# Mutating an antibody against a DUF305 domain-containing protein

The target is a DUF305 domain-containing protein from Aquabacterium sp.

Target sequence: MEHSQGAMHMGADMKPGHDHGSTVMGQAMHKGMQSMQEMKMSGDVDKDFAMMMKMHHQQALEMAKIEIDHGKSEQLKAMAKKMIKDQTKEIGQLDKWLKSNP

Starting antibody Fv, numbered sequentially along each chain: VH: EVQLVESGGGLIQPGGSLRLSCAASGLDDGIYYTSWVRQAPGKGLEWVSVIYEYDIIAYADSVKGRFTISRDNSKNTLYLQMNSLRAEDTAVYYCARSNFDEESWGQGTLVTVSS VL: DIQMTQSPSSLSASVGDRVTITCQASQDVEDDLNWYQQKPGKAPKLLIYDATNLQTGVPSRFSGSGSGTDFTFTISSLQPEDIATYYCQQDYLLPATFGQGTRLEIK

Folding the sequences together gives this model.
């Protein structure tokens, strides 16, 4: 078929191979991107780093939970559990710095 | 200051169920995770369960499938539902609220599982 | 699960003595090692986090060292109020397992 209608011949509205966990991951990513877009810069690079990195880590925790709940890879689930512990610690450190540097 | 109070312990026969509560007060707006730790009479500390942000939960193998951790943030209360209790679950149960550099503990509540 | 082995299981020392307790992990836990003090009838109290950091308000006579699998807890000059059982705990992986404890008494 030489119709160059572009995407008209495709079943592009289907999500073949997307399991429930993958759908939930996409929803988490979309929410995280909206939150980042709404963030207001302070004009101080240290404050901006701390705020952005704290938010980024919070989003990573949500993604790690989705992997733990829905994932099939024991290796990735173990990585996600380790990430939760490490990034929860870093969120706490960033939060304490922000409270000490208003 | 953060204060944690456990309740719901008591004497129960094997196979029974109990629900422990850990009520928190004096909280700030920091990021914390909350744990249950138990101590059998005359024995050491045993980690039981934890809940992080987004209800990320883990259990010790000895309790997995029988115990359920949960929380109600509107009441600042942590719960431990304990089902199919066994004699080896006899312990003082503590709740602990932790950050990277600080940790608060309750006084504990005694659970005795005995015929 | 990561097994934590403390030594000794108990010890007796005099006021002013240097006290050392060791903790060995069954695998590398980096610096994710905590030390707790528990007095009779009381909840545990965090003294040292991440192997070497003193919790706020903890006297400077307490210290921790080590990384990987071998960790040491030291009281530089024992005081009467240091009578307690001491526990190490790794929080590198879940379950965040504790050592068996070391009971410390004053002679």
């Amino acid at each position: 078929m030489e119709h160059s209608q572009g995407a008209m011949h495709m079943g592009a509205d289907m999500k073949p191979g997307h399991d429930h966990g993958s759908t939930v991951m996409g929803q988490a990513m979309h929410k995280g991107m909206q939150s980042m877009q709404e963030m207001k810069m302070s004009g101080d690079v240290d404050k901006d780093f701390a705020m952005m990195m704290k938010m980024h880590h919070q989003q990573a925790l949500e993604m790690a939970k989705i992997e733990i709940d829905h994932g099939k890879s024991e290796q990735l689930k173990a990585m996600a559990k380790k990430m939760i512990k490490d990034q929860t610690k870093e969120i706490g450190q960033l939060d304490k710095w922000l409270k000490s540097n208003p | 200051e953060v204060q944690l109070v456990e309740s719901g312990g008591g004497l129960i026969q094997p196979g029974g169920s109990l629900r422990l509560s850990c009520a928190a007060s004096g909280l700030d707006d920091g990021i914390y995770y909350t744990s249950w730790v138990r101590q059998a009479p005359g024995k050491g500390l045993e980690w039981v369960s934890v809940i992080y942000e987004y209800d990320i939960i883990a259990y010790a193998d000895s309790v997995k499938g029988r115990f359920t951790i949960s929380r109600d943030n509107s009441k600042n209360t942590l719960y431990l539902q304990m089902n199919s209790l066994r004699a080896e679950d006899t312990a003082v149960y503590y709740c602990a609220r932790s950050n990277f550099d600080e940790e608060s503990w309750g006084q504990g509540t005694l659970v005795t599982v005995s015929s | 699960d990561i097994q934590m082995t403390q030594s000794p299981s108990s010890l007796s020392a005099s006021v002013g003595d240097r006290v050392t307790i060791t903790c060995q992990a069954s695998q590398d836990v980096e610096d994710d090692l905590n030390w707790y003090q528990q007095k009779p009838g009381k909840a545990p109290k965090l003294l040292i986090y991440d192997a070497t950091n003193l919790q706020t308000g903890v006297p400077s006579r307490f210290s921790g060292s080590g990384s990987g699998t071998d960790f040491t807890f030291t009281i530089s000059s024992l005081q009467p109020e240091d009578i307690a059982t001491y526990y190490c705990q790794q929080d590198y992986l879940l379950p965040a397992t504790f050592g068996q404890g070391t009971r410390l008494e004053i002679k």

All structures and outcomes here come from computational predictions of the binding interface, not from measurements.

## Mutant 1

Q: Heavy-chain G30 in CDR-H1 grazes target D95 and K99, heavy-chain Y52 in CDR-H2 rests against target I84 and T88, and light-chain D91 in CDR-L3 makes a backbone hydrogen bond to target K85. Any predicted binding penalty from heavy-chain G30L and Y52H with light-chain D91Y?

A: Yes, a penalty, so the starting design remains the running best. The model cannot place this mutant on the target with confidence, leaving no contacts to explain the result. Lost glycine flexibility, a smaller ring and a missing negative charge are all possible causes.

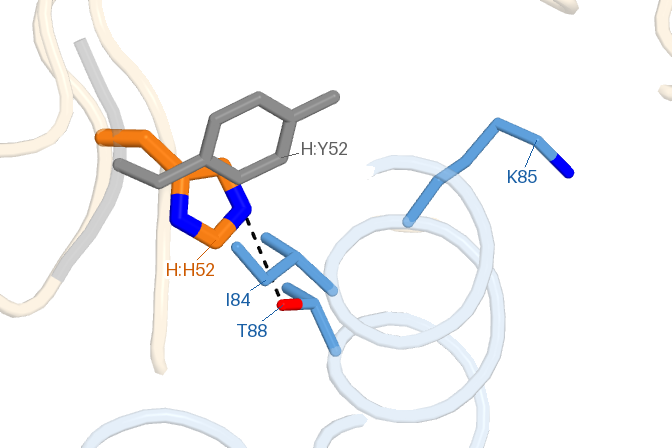
Heavy-chain Y52H near target I84, K85 and T88, with the old side chain in gray, the new one in orange and target residues in blue. In every panel, a dashed line is a polar contact in that particular model; the text goes by what most predictions agree on, which may be fewer bonds.

## Mutant 2

Q: In CDR-H1, heavy-chain I31 leans on target I91 and heavy-chain Y33 brushes target T88. In CDR-L3, light-chain L93 lies against target K82. How is the predicted favorability of binding affected by heavy-chain I31L and Y33L with light-chain L93I?

A: It goes down. Heavy-chain L31 still meets target I91, but heavy-chain L33 has no consistent partner and light-chain I93 only skims target K82. Light-chain D32 also switches its salt bridge from target K89 to K85. Looser packing may be the cost, though no single mutation can be blamed.

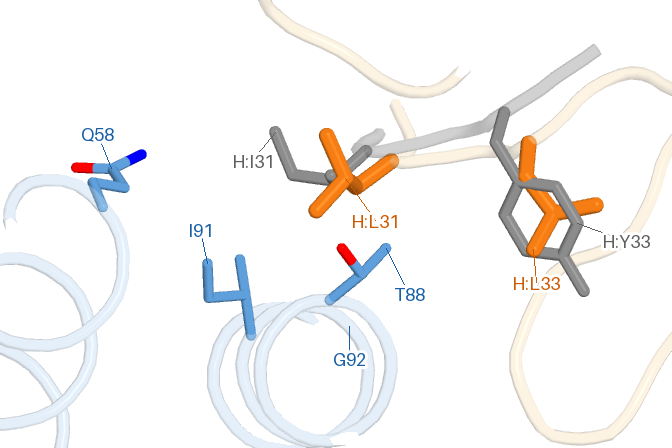
Heavy-chain I31L and Y33L with target Q58, T88, I91 and G92.

## Mutant 3

Q: Heavy-chain F100 in CDR-H3 spreads its ring over target K89, G92, Q93 and K96. True or false: relative to the running best, heavy-chain F100G is predicted to favor binding.

A: False; it is predicted to disfavor binding. The glycine keeps only a glancing contact with target K89, and a new contact between heavy-chain Y52 and target K85 does not compensate. Target G92 has no side chain, which probably leaves room for a ring to lie against the helix between the lysines. Glycine cannot fill that space.

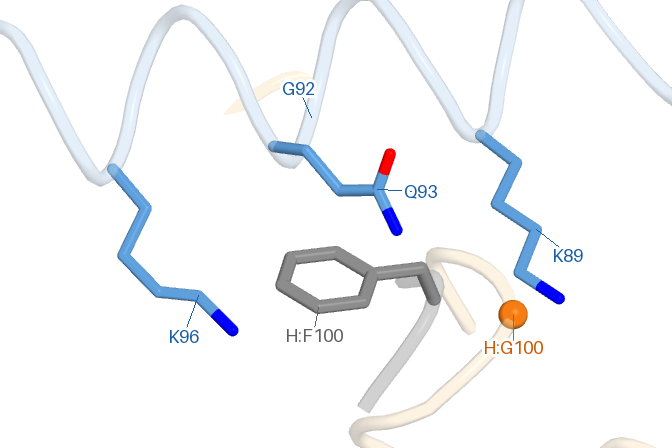
Heavy-chain F100G with target K89, G92, Q93 and K96.

## Mutant 4

Q: Heavy-chain E53 in CDR-H2 sits at the edge of target L61, heavy-chain F100 covers the patch around target G92, and light-chain L93 contacts target K82. Any predicted binding penalty from heavy-chain E53L and F100L with light-chain L93Y?

A: Yes, there is a penalty, and no reliable binding pose emerges. Leucine preserves the hydrophobic character of heavy-chain F100 but not its flat face. That might matter, but the other mutations could equally be responsible.

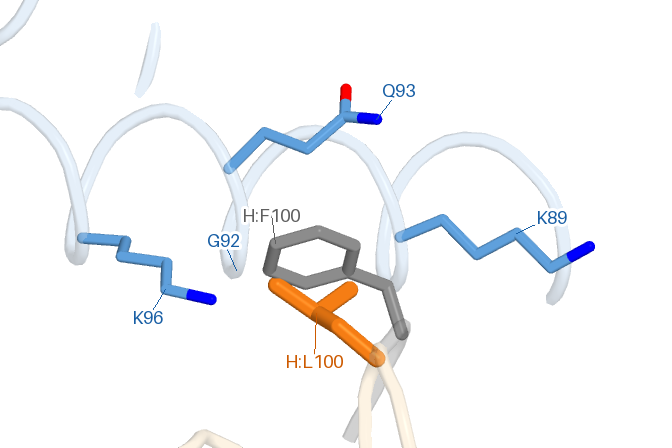
Heavy-chain F100L with target K89, G92, Q93 and K96.

## Mutant 5

Q: Heavy-chain D55 in CDR-H2 makes a backbone hydrogen bond to target K65, heavy-chain F100 spans target K89 to K96, and light-chain Y92 in CDR-L3 rests on target K82. How do heavy-chain D55E and F100H with light-chain Y92Q affect the computed favorability of binding?

A: It goes down. The complex is again too uncertain for its contacts to be read. One possibility is that histidine and glutamine, being smaller and more polar than the aromatics they replace, cover the lysines' hydrocarbon stems less well.

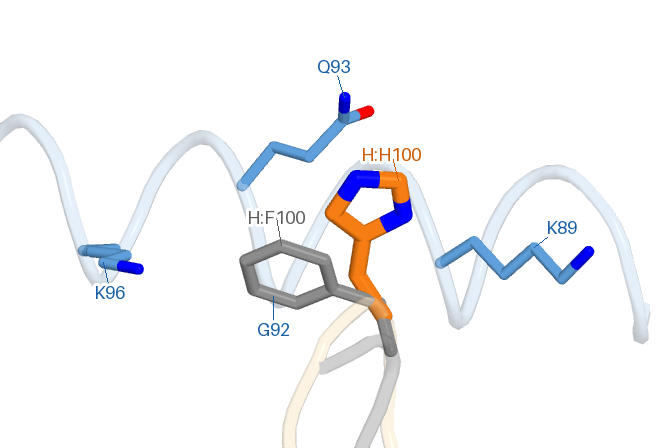
Heavy-chain F100H with target K89, G92, Q93 and K96.

## Mutant 6

Q: Light-chain P95 in CDR-L3 has no regular contact with the target. True or false: relative to the running best, light-chain P95T is expected to favor binding.

A: True, and this mutant becomes the running best. The threonine has no consistent target contact either, but other residues gain some. Light-chain E30 forms a salt bridge with target K82, light-chain D32 forms one with target K85, and light-chain L93 reaches target K81. Proline restricts the backbone, so replacing it may let the light-chain loops settle more closely against these lysines.

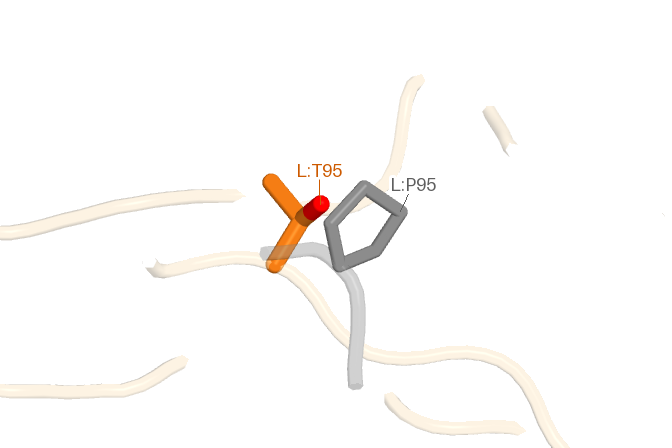
Light-chain P95T, with no target residue close enough to be drawn.

## Mutant 7

Q: Heavy-chain F100 covers the patch around target G92. In CDR-L3, light-chain L93 now touches target K81 and K82, and light-chain L94 touches target K81 and I84. Any predicted binding penalty from heavy-chain F100N with light-chain L93W and L94S?

A: Yes, a large one. Heavy-chain N100 retains only target K89, light-chain W93 only target K82, and light-chain S94 only target K81. Light-chain D91 also loses the packing and salt bridge it has with target K85 in the running best. Despite gains elsewhere, thinning the hydrophobic contact in both CDR3 loops at once probably costs too much.

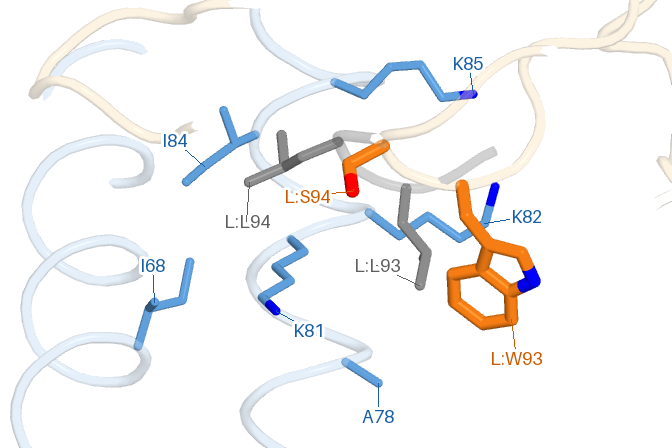
Light-chain L93W and L94S with target I68, A78, K81, K82, I84 and K85.

## Mutant 8

Q: In CDR-H2, heavy-chain Y54 lies over target L61 and E62, and heavy-chain I56 sits against target K65 and I84. Light-chain L93 touches target K81 and K82. What happens to the modelled favorability of binding with heavy-chain Y54N and I56L plus light-chain L93I?

A: It goes down. Heavy-chain N54 hydrogen-bonds to the backbone of target L61 and touches target K65, while heavy-chain L56 adds target I68. However, light-chain I93 lets go of target K82, and light-chain L94 loses target I84. The CDR-L3 losses may outweigh the CDR-H2 gains, although the mutations' effects cannot be separated.

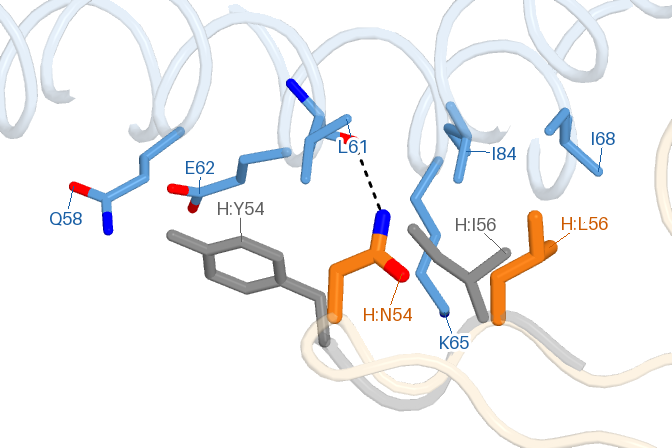
Heavy-chain Y54N and I56L with target Q58, L61, E62, K65, I68 and I84.

## Mutant 9

Q: Heavy-chain D55 has its backbone hydrogen bond to target K65. In CDR-L1, light-chain E30 pairs with target K82, while light-chain D32 pairs with target K82 and K85 and sits near the like-charged target D86. True or false: heavy-chain D55L with light-chain E30L and D32G is predicted to favor binding over the running best.

A: False; it is predicted to disfavor binding by a wide margin. Heavy-chain L55 and light-chain G32 find no stable partners, and light-chain L30 touches target A78 instead. The whole pose shifts, pulling heavy-chain I31 off target I91 and heavy-chain Y52 off target T88. The acids probably help position the antibody on this lysine-rich surface, which seems worth more than any relief from repulsion by target D86.

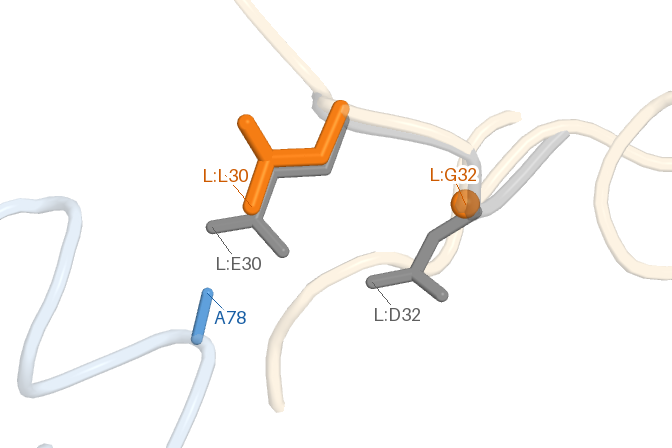
Light-chain D32G and E30L with target A78, the earlier binder superimposed on the mutant's pose.

## Mutant 10

Q: Heavy-chain I31 makes a hydrophobic contact with target I91. Any predicted binding penalty from heavy-chain I31V?

A: None, and no bonus either, so the running best stays. Valine still reaches target I91. It has the same branching as isoleucine with one carbon fewer, and that carbon appears to be dispensable.

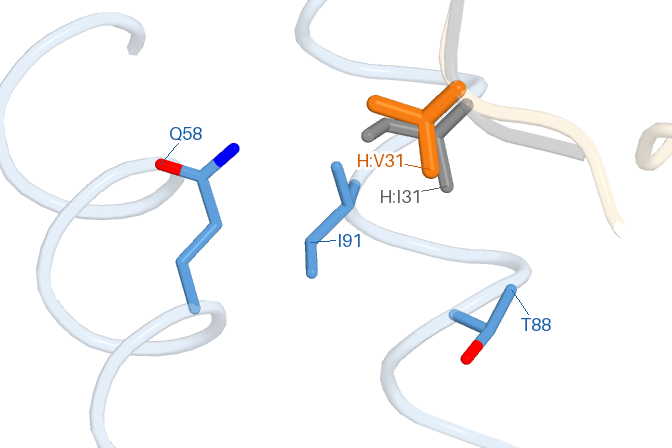
Heavy-chain I31V with target Q58, T88 and I91.

## Mutant 11

Q: Heavy-chain Y54 holds its ring against target L61 and E62. How is the predicted favorability of binding affected by heavy-chain Y54V?

A: It is essentially unaffected, and the mutation is not kept. Valine holds on to target L61 and trades target E62 for K65, while heavy-chain I56 picks up target I68. A small hydrophobic side chain seems able to do this job about as well as a ring.

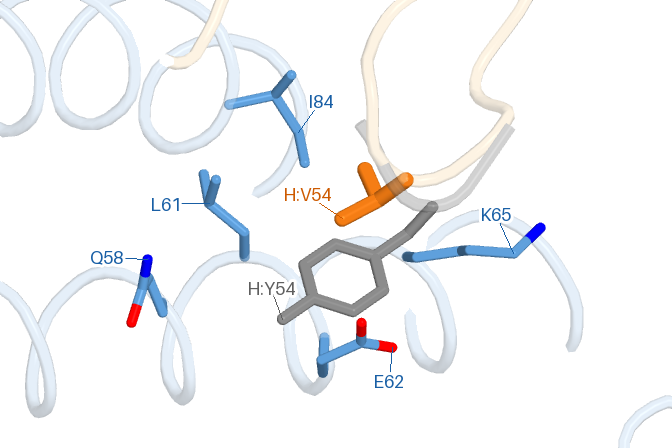
Heavy-chain Y54V with target Q58, L61, E62, K65 and I84.

## Mutant 12

Q: Light-chain D91 lies alongside target K85 and forms a salt bridge with it. True or false: relative to the running best, light-chain D91E is expected to favor binding.

A: False; predicted binding is about the same, so the aspartate stays. Glutamate preserves both interactions, and the flexible lysine can probably accommodate either length of acid. New contacts from heavy-chain D28 to target K99 and from heavy-chain N99 to target T88 bring no clear gain.

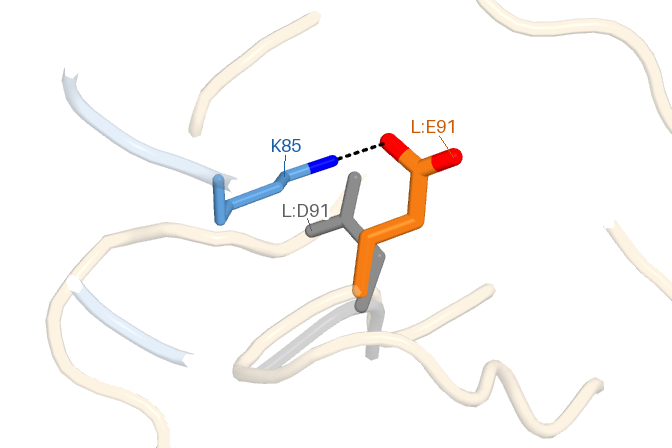
Light-chain D91E with target K85.

## Mutant 13

Q: Heavy-chain E53 only grazes target L61. In CDR-H3, heavy-chain N99 has no consistent target contact, and heavy-chain D101 forms a salt bridge with target K96. Any predicted binding penalty from heavy-chain E53L, N99Y and D101P?

A: None; it's a bonus, and all three mutations join light-chain P95T in the running best. Heavy-chain L53 settles against target L61. Heavy-chain Y99 lies across target G92, D95 and K96, with a hydrogen bond to D95 and a backbone hydrogen bond to K96. Heavy-chain P101 gives up the salt bridge and merely skims that lysine.

Nearby, heavy-chain F100 no longer lies against target G92 and K96, while heavy-chain D29 gains packing and a backbone hydrogen bond with target K99. The tyrosine's broad contact and the leucine's hydrophobic match are plausible reasons for the gain, and proline may stiffen the loop. The credit belongs to the set, especially since heavy-chain E53L also appears in the less favorable mutant 4.

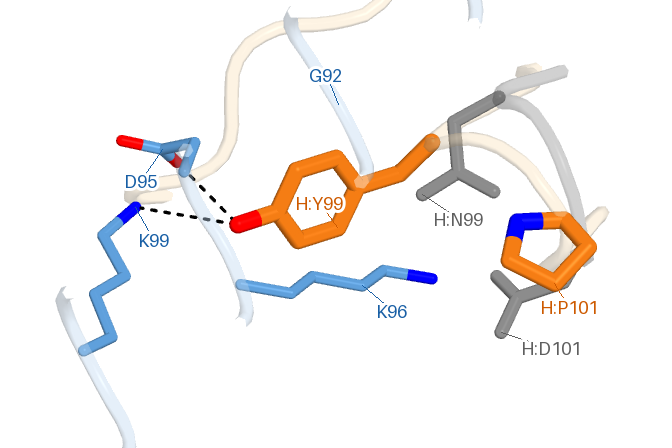
Heavy-chain N99Y and D101P with target G92, D95, K96 and K99.

## Mutant 14

Q: Heavy-chain F100 now rests against target K89 and Q93 and makes a backbone hydrogen bond to target K96. How does heavy-chain F100Y affect the computed favorability of binding?

A: It is largely unaffected, so the phenylalanine stays. Tyrosine reproduces the same contacts and its hydroxyl finds no new partner, suggesting that the shared ring is what matters.

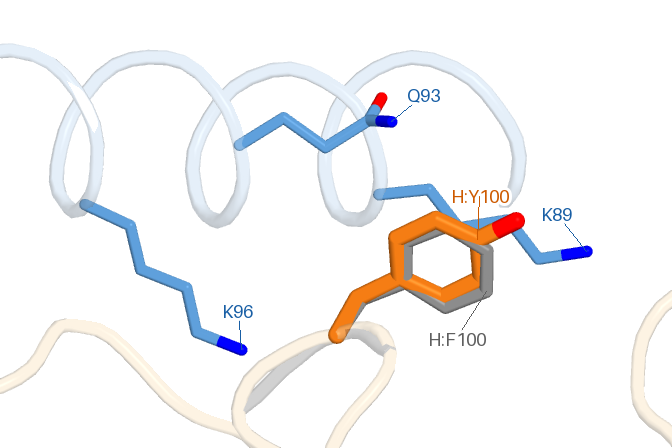
Heavy-chain F100Y with target K89, Q93 and K96.

## Mutant 15

Q: Heavy-chain I31 now touches target K54 and D95 as well as I91. True or false: relative to this running best, heavy-chain I31V is predicted to favor binding.

A: False; predicted binding hardly changes, and the mutation is not kept. Valine loses target K54, retains target I91 and D95, and adds a backbone hydrogen bond to D95. The small loss and gain may cancel.

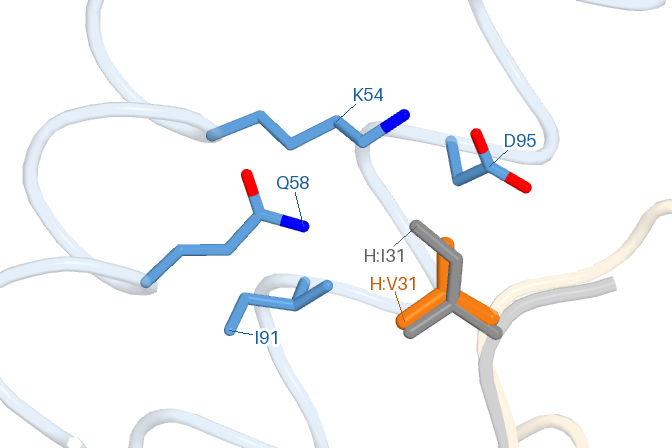
Heavy-chain I31V with target K54, Q58, I91 and D95.

## What this target wants

The best design overall is mutant 13, carrying heavy-chain E53L, N99Y and D101P and light-chain P95T. It is predicted to bind far more favorably than the starting design, with moderate confidence in the modelled interface.

Its sequence: VH: EVQLVESGGGLIQPGGSLRLSCAASGLDDGIYYTSWVRQAPGKGLEWVSVIYLYDIIAYADSVKGRFTISRDNSKNTLYLQMNSLRAEDTAVYYCARSYFPEESWGQGTLVTVSS VL: DIQMTQSPSSLSASVGDRVTITCQASQDVEDDLNWYQQKPGKAPKLLIYDATNLQTGVPSRFSGSGSGTDFTFTISSLQPEDIATYYCQQDYLLTATFGQGTRLEIK

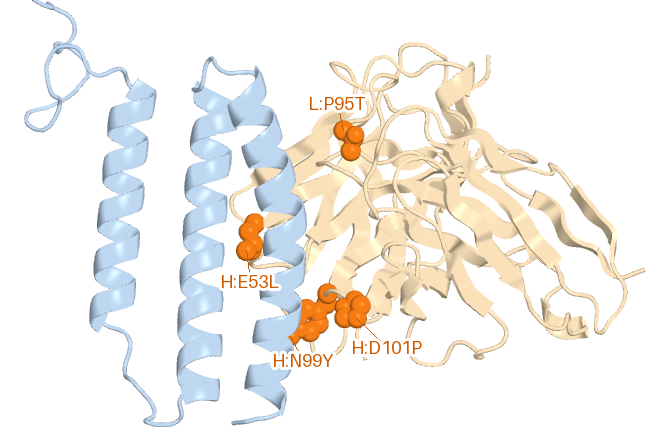
The final complex, with the target in pale blue, the antibody in pale orange and side chains that differ from the start as orange spheres.

The predictions favor acids facing the target's helical lysines. Light-chain E30, D32, D50 and D91 pair with target K82, K85 and K89, and heavy-chain E102 pairs with target K96. Aspartate and glutamate serve about equally at light-chain position 91.

They also favor aromatic rings along target K89 to K96, with tyrosine at heavy-chain position 99 and phenylalanine or tyrosine at 100. Hydrophobic side chains carry much of the rest. Heavy-chain Y52, L53, Y54 and I56 cover target L61, K65, I84 and T88, heavy-chain I31 meets target I91, and light-chain Y92, L93 and L94 cover target K81, K82 and I84. Valine is tolerated at heavy-chain position 31 or 54. Just behind the interface, threonine is preferred to proline at light-chain position 95.

The clearest thing to avoid is glycine at heavy-chain position 100. The predictions also argue against stripping the CDR-L1 acids, replacing the CDR-L3 leucines, or putting leucine, histidine or asparagine at heavy-chain position 100, though those warnings rest on mutants with several changes at once.